# Fitting a nanobody to a charged face of a DUF488 protein

The site on this DUF488 domain-containing protein posed a problem of mixed chemistry. Arginines and acidic residues lay along its helices and loops, interspersed with nonpolar side chains. Burying a charge costs it its water, so a binder had to cover the nonpolar surface without stranding charged groups.

Target sequence: MEVELQLYTNRYQRFSPDQGAPVRTTVGKPRFPLPYDLAGFARLLAPTYGMLRMQEGPYRHIYLERLEAAGVDLISEQFAEIADAAGSDRLVLLCFCDLNVPPPENWCHRRMFAAWWEDQTGHEVRELDRRRETPAATLF

Starting nanobody (VHH): QVQLVESGGGLVQPGGRLRLSCAASGFKYIISESQWYRQSPGTERELVAAIYSSGSETDYGDSVKGRFTISRDNAKTTVYLEMNSLKPEDTATYYCSAFTYKGWYWGRGTQVTVSS

Backbone model:
């Protein structure tokens, strides 16, 4: 029996436990303490150390090659293991980058993965660190 | 062969309204996000609005919330920006963008001028 897995992306800095199980996708762990425990490490989604200073174009090229080499099936197995261990069907894939900055700095491997996953599987991977409407809408 | 074509820009008085359109053609990959950006001379491009592939999630820059609305047609080939209560500060070149796993695609932009 297979449970429908929901995937999201966010920053370590903006994650809250009500969103789902927090999953590391970065080469290193955060250098600051987290007010939550990571549920796992999606190692197949992590860039390599040698990529960390690349421009977006070369970075995207190498990153996509890595994802295609792993393939959807192996990556799905990695997610299923993390989800089972966490007891959650919602995984939040985390990295550091603030995507609410102007181009050309508004990119990160987590969104490259998200777009690739949707193109391959048809499943949307929503970014949770977006600007939110002010709470004034809740007064109506 | 991939194209994003903006239209609907022009000159309008303060308090006026415009509707921008962005027609997408030639895409072989899912467009995960469609966005409107704007830029005035001497400034950085700023996010105006975004809509995601499902169509149910939208996002807006702080300066346009409540005045601008992003939407998409049922065929998912055209993205719109409804601009109401326009101010001189909204004067800019407006750019449509599309995000796929192969990268970002940009239109050439359309000029919006808000002047009395």

All structures and outcomes here were computed, and none was measured. Residues are numbered sequentially along each chain, not by an antibody scheme. Each mutant was made from, and compared with, the best design so far, called the incumbent. Mutations always refer to the nanobody, which began without a reliably predicted binding pose.

## The CDR2 loop

The CDR2 mutation p.Asp59Glu left the ranking essentially unchanged. It kept the negative charge and added one methylene, but neither version settled into a dependable pose. The starting design remained the incumbent.

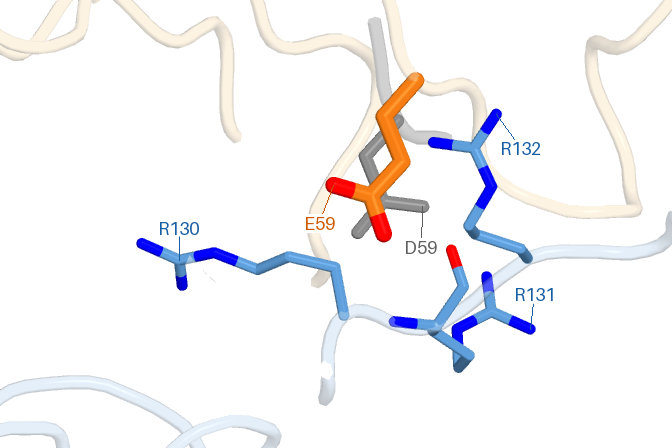
The p.Asp59Glu mutation is shown with target Arg130, Arg131 and Arg132; in close-ups the old side chain is gray, the new one orange and the target's residues blue. These views use one predicted model apiece and draw its polar contacts as dashes; some don't hold up in repeat predictions, and the text doesn't count them.

With p.Tyr52Asp, the modelled interface improved, and this mutant became the incumbent. A credible pose emerged, although it put Asp52 near the like-charged target Glu124. That contact did not explain the gain; removing the bulky ring may have let the loop approach the target.

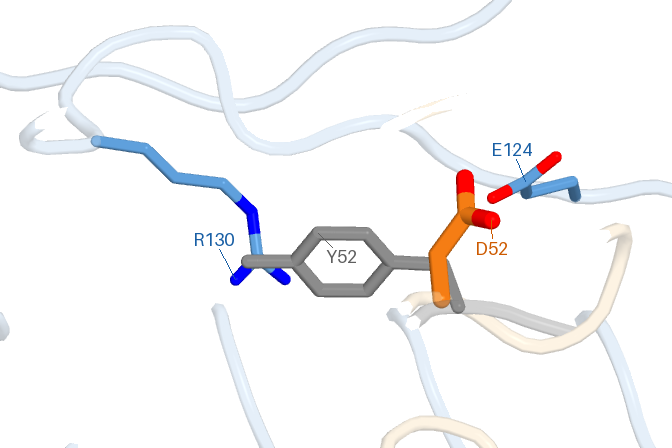
The p.Tyr52Asp mutation is shown with target Glu124 and Arg130.

## The CDR loops across the target's helices and flanking loops

The pair p.Ser32Leu/p.Thr58Leu ranked far worse. In the incumbent, CDR1 Ser32 rested against target Ala115, while CDR2 Thr58 only grazed target Arg132. The mutant had no trustworthy pose. Leucine may have been too large beside the helix, though either mutation could have been responsible.

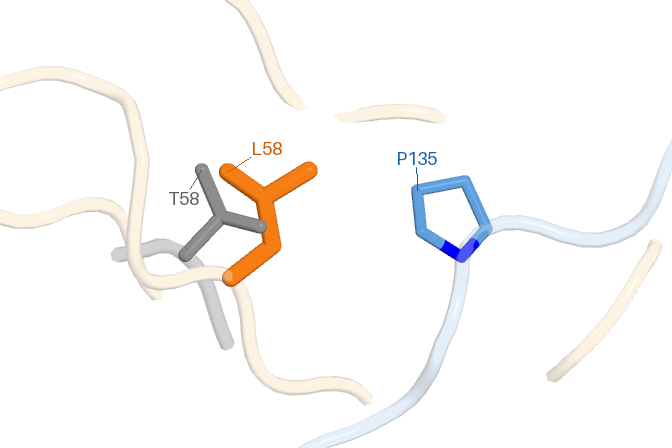
The p.Thr58Leu mutation is shown with target Pro135.

Next, p.Ser32Tyr/p.Asp59Gly was computed to be unfavorable, and the pose again became uncertain. Tyrosine put a large ring where serine had met target Ala115. Glycine removed a side chain at a position that had lain along target Arg131 and Arg132 and hydrogen-bonded to their backbone. Crowding and lost contacts were both plausible causes.

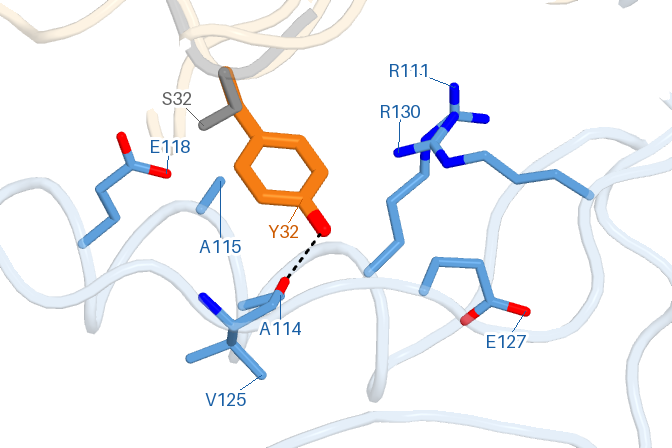
The p.Ser32Tyr mutation is shown with target Arg111, Ala114, Ala115, Glu118 and Arg130.

The modelled interface deteriorated sharply with p.Ile30Phe/p.Tyr101Arg. CDR1 Ile30 had leaned on target Glu118 and Asp119, with a backbone hydrogen bond to the latter. CDR3 Tyr101 had covered target Leu64, Ala115, Trp116 and Asp119, its backbone bonding to Arg60. No reliable pose survived. A charge probably suited that largely nonpolar patch poorly, but the larger residue at 30 may also have interfered.

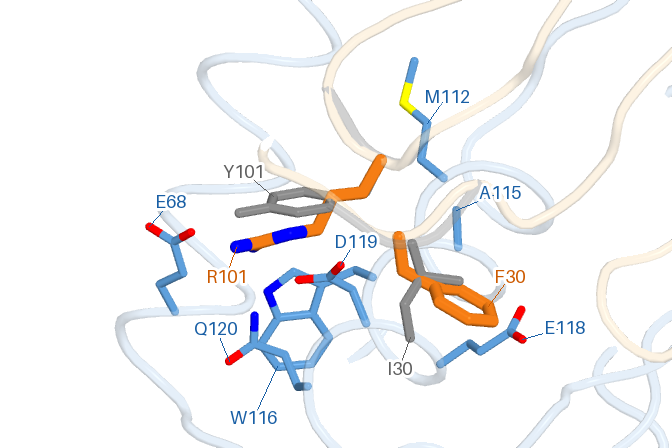
The p.Ile30Phe/p.Tyr101Arg mutant is laid onto the earlier design's pose, with target Met112, Ala115, Trp116, Glu118 and Asp119.

In CDR2, p.Ser53Lys/p.Thr58Glu ranked much worse and could not be placed with confidence. Ser53 had hydrogen-bonded to target Glu118, and Thr58 had brushed target Arg132. Both new charges looked complementary on paper, but a long lysine may have been unable to fit where a short hydroxyl had served.

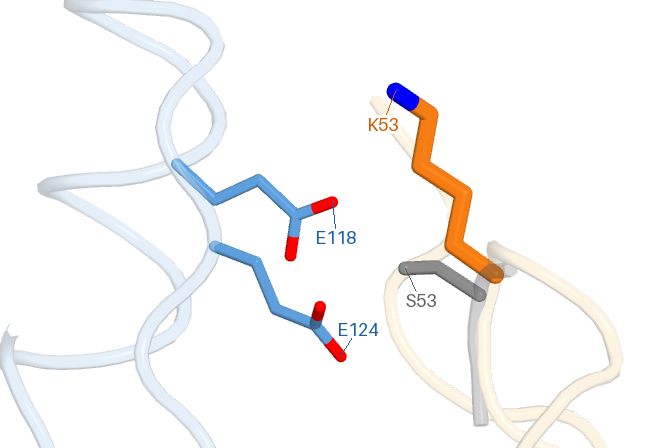
The p.Ser53Lys mutation is shown with target Glu118 and Glu124.

The combination p.Glu33Asn/p.Glu57Ile was computed to be strongly unfavorable. CDR1 Glu33 had formed salt bridges with target Arg111 and Arg130, and CDR2 Glu57 had both lain against and paired with target Arg126. Removing both charges from this arginine-rich surface plausibly explained the loss of a defined pose, though their shares could not be separated.

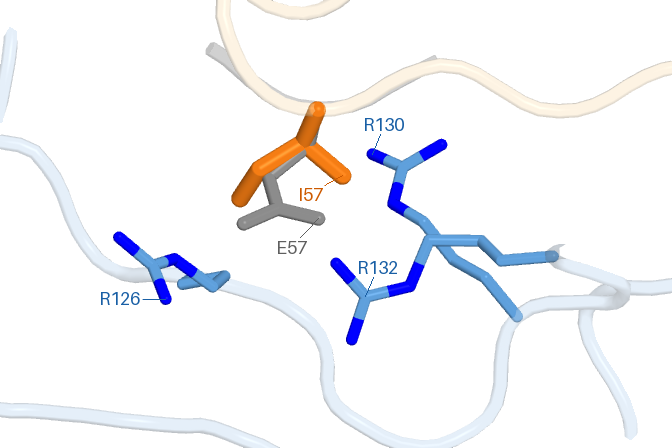
The p.Glu57Ile mutation is shown with target Arg126, Arg130 and Arg132, with the mutant laid onto the earlier design's pose.

## CDR3 and the surface around target Arg60 and Arg111

In CDR3, p.Phe99Tyr/p.Trp104Asn ranked far better, and both mutations were carried forward. Tyr99 kept phenylalanine's contacts with target Arg111 and Ala115 and added a hydrogen bond to target Arg60. Trp104 had pressed against target Asn106 and Arg111, whereas Asn104 scarcely reached Arg111. The new hydroxyl, relief from tryptophan's bulk, or both could have helped.

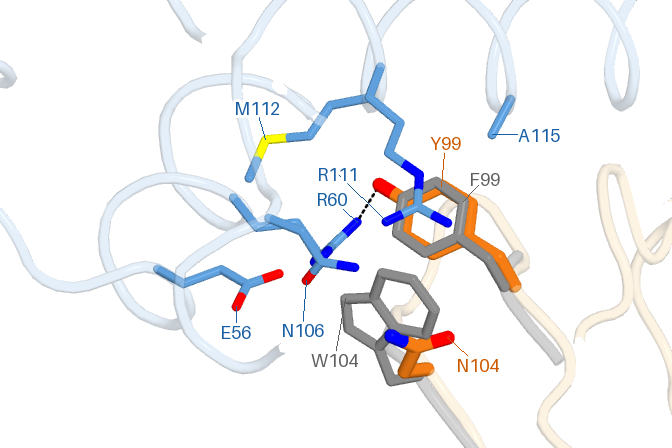
The p.Phe99Tyr/p.Trp104Asn mutations are shown with target Arg60, Asn106, Arg111 and Ala115.

With p.Tyr99Gln, the modelled interface deteriorated greatly. Glutamine kept none of tyrosine's contacts with target Arg60, Arg111 and Ala115, and made no other steady ones. Nanobody Glu33 also lost its salt bridge to Arg111, while framework Glu44 and Arg45 came to touch target Pro102 and Pro103. A flexible polar group apparently could not replace the ring.

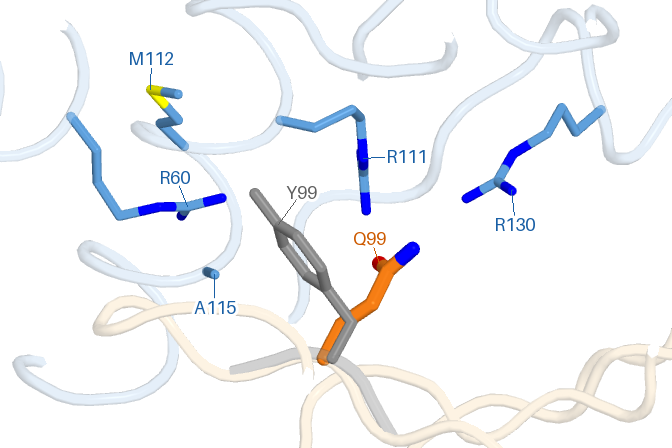
The p.Tyr99Gln mutation is shown with target Arg60, Arg111 and Ala115.

## CDR2 and CDR3 on either side of the site

The mutant p.Asp59His/p.Tyr101Trp ranked far worse. In this incumbent, Asp59 lay along target Arg130, Arg131 and Arg132 and formed a salt bridge with the last; histidine touched only Arg130. Trp101 preserved tyrosine's contacts and added a hydrogen bond to target Asp119. The contacts pointed toward the lost acid, but did not rule out a cost from the larger ring.

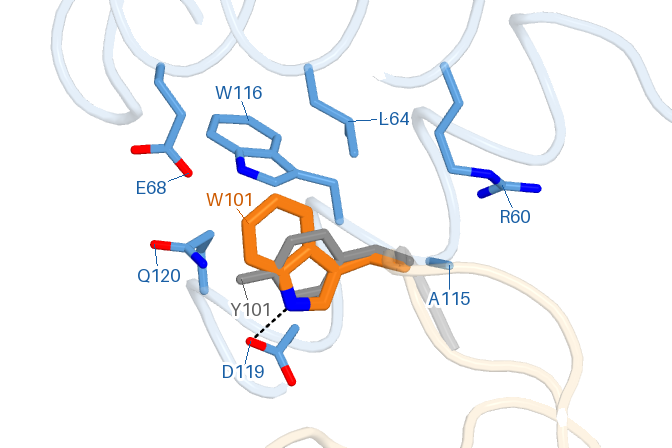
The p.Tyr101Trp mutation is shown with target Arg60, Leu64, Ala115, Trp116 and Asp119.

The mutation p.Glu57Asn was computed to be about neutral and was not kept. Asparagine still rested on target Arg126 but gave up the salt bridge. Elsewhere, nanobody Asp62 gained a salt bridge to target Arg132, and Ser54 lost a hydrogen bond to target Glu124. The charge at 57 thus seemed dispensable here, perhaps because the other changes compensated.

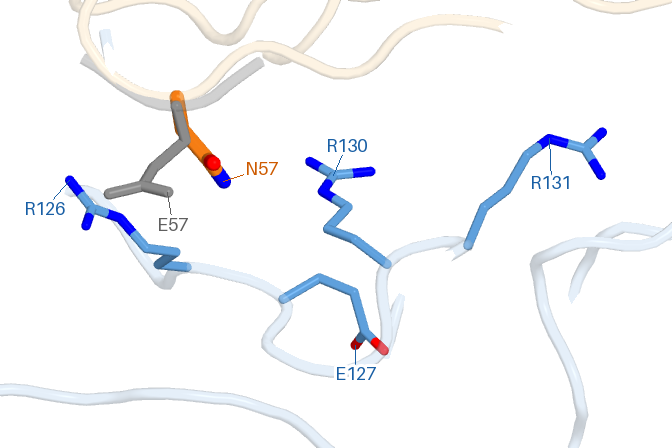
The p.Glu57Asn mutation is shown with target Arg126, Glu127, Arg130 and Arg131.

Combining p.Asp52Arg/p.Tyr99Phe made the modelled interface deteriorate. Arg52 replaced the like-charge contact at target Glu124 with salt bridges to Glu118 and Glu124, but sat near the positive target Arg130. Nanobody Glu57 now also approached Glu124. Phe99 kept the contacts with target Arg111 and Ala115 but lost the hydrogen bond to Arg60. The new salt bridges seemingly did not cover these costs.

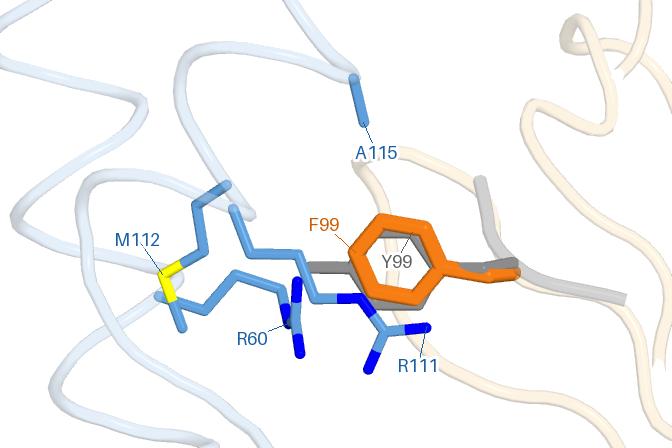
The p.Tyr99Phe mutation is shown with target Arg60, Arg111 and Ala115.

The pair p.Asp52Ser/p.Tyr101Phe was computed to be favorable and became the incumbent. Ser52 made only slight contact with target Glu124 and removed the opposing negative charge. Phe101 retained all of tyrosine's contacts, so the hydroxyl appeared unnecessary there. Relief of repulsion was a reasonable explanation, although neither mutation was tested alone.

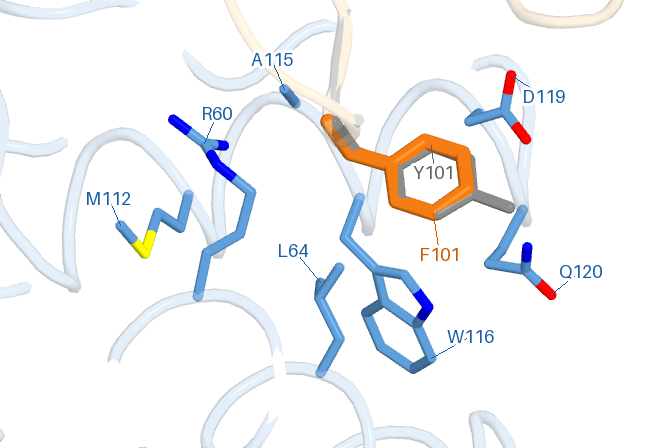
The p.Tyr101Phe mutation is shown with target Arg60, Leu64, Ala115, Trp116 and Asp119.

## CDR1 and CDR3 against the helices

With p.Ile30Tyr/p.Tyr99Val, the design ranked much worse and no longer had a dependable pose. Tyrosine enlarged the residue lying against target Glu118 and Asp119. Valine lacked both the ring that met target Arg111 and Ala115 and the hydroxyl that reached Arg60. Either change could have dislodged the nanobody.

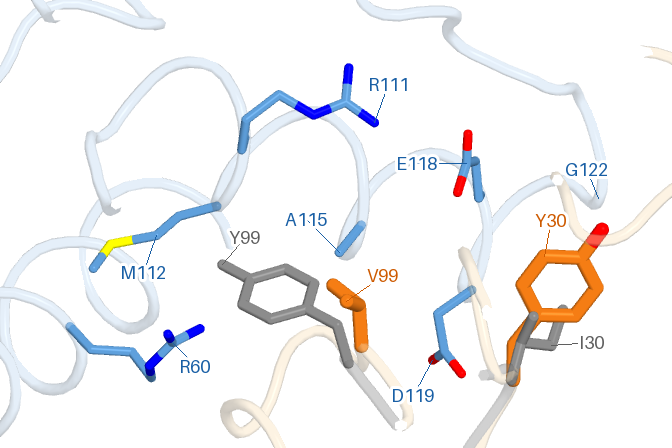
The p.Ile30Tyr/p.Tyr99Val mutations are shown with target Arg60, Arg111, Ala115, Glu118 and Asp119.

The mutation p.Tyr99Arg was computed to be unfavorable. Arginine abandoned target Arg60, Arg111 and Ala115 and hydrogen-bonded to the backbone of target Asn106 instead. Nanobody Tyr37, Glu44 and Asn104 gained contacts with target Asn106, Pro102 and Glu56, respectively, but Glu33 lost its salt bridge to Arg111. As with glutamine, losing the ring seemed to unsettle the surrounding interface.

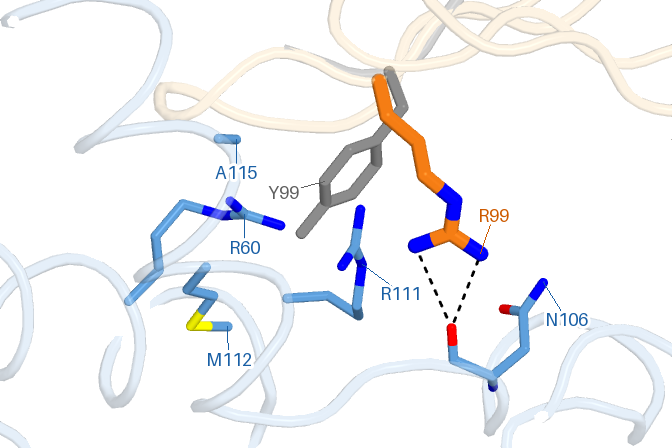
The p.Tyr99Arg mutation is shown with target Arg60, Asn106 and Arg111.

## What the target wants from a binder

The best design carried p.Tyr52Ser/p.Phe99Tyr/p.Tyr101Phe/p.Trp104Asn. It ranked far better than the start and had a confidently predicted interface.

Final nanobody: QVQLVESGGGLVQPGGRLRLSCAASGFKYIISESQWYRQSPGTERELVAAISSSGSETDYGDSVKGRFTISRDNAKTTVYLEMNSLKPEDTATYYCSAYTFKGNYWGRGTQVTVSS

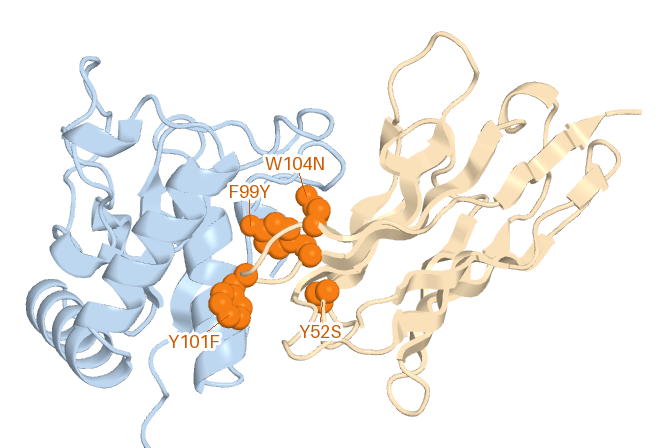
The whole final complex is shown with the target in pale blue, the nanobody in pale orange and the side chains that differ from the start as orange spheres.

The predictions favored two aromatic anchors in CDR3. Tyr99 lay on target Arg111 and Ala115 and bonded to Arg60, while Phe101 covered target Leu64, Ala115, Trp116 and Asp119. Framework Tyr37 and Trp106 added contacts with target Pro103.

Around these anchors, the models favored compact side chains. Ile30 and Ser32 sat against the target helix, Ser53 and Ser54 hydrogen-bonded to its glutamates, and small, neutral Ser52 and Asn104 entered with improving pairs. Acids faced the target's arginines, with Glu33 at Arg111 and Asp59 at Arg132, whereas Glu57 could give way to asparagine.

The predictions argued most directly against replacing the ring at 99 with glutamine or arginine. On the weaker evidence of paired mutations, they also discouraged bulk at 30, 32 and 53, charge at 52 or 101, and removal of the acids at 33 and 59. An added salt bridge or hydrogen bond did not by itself guarantee better predicted binding.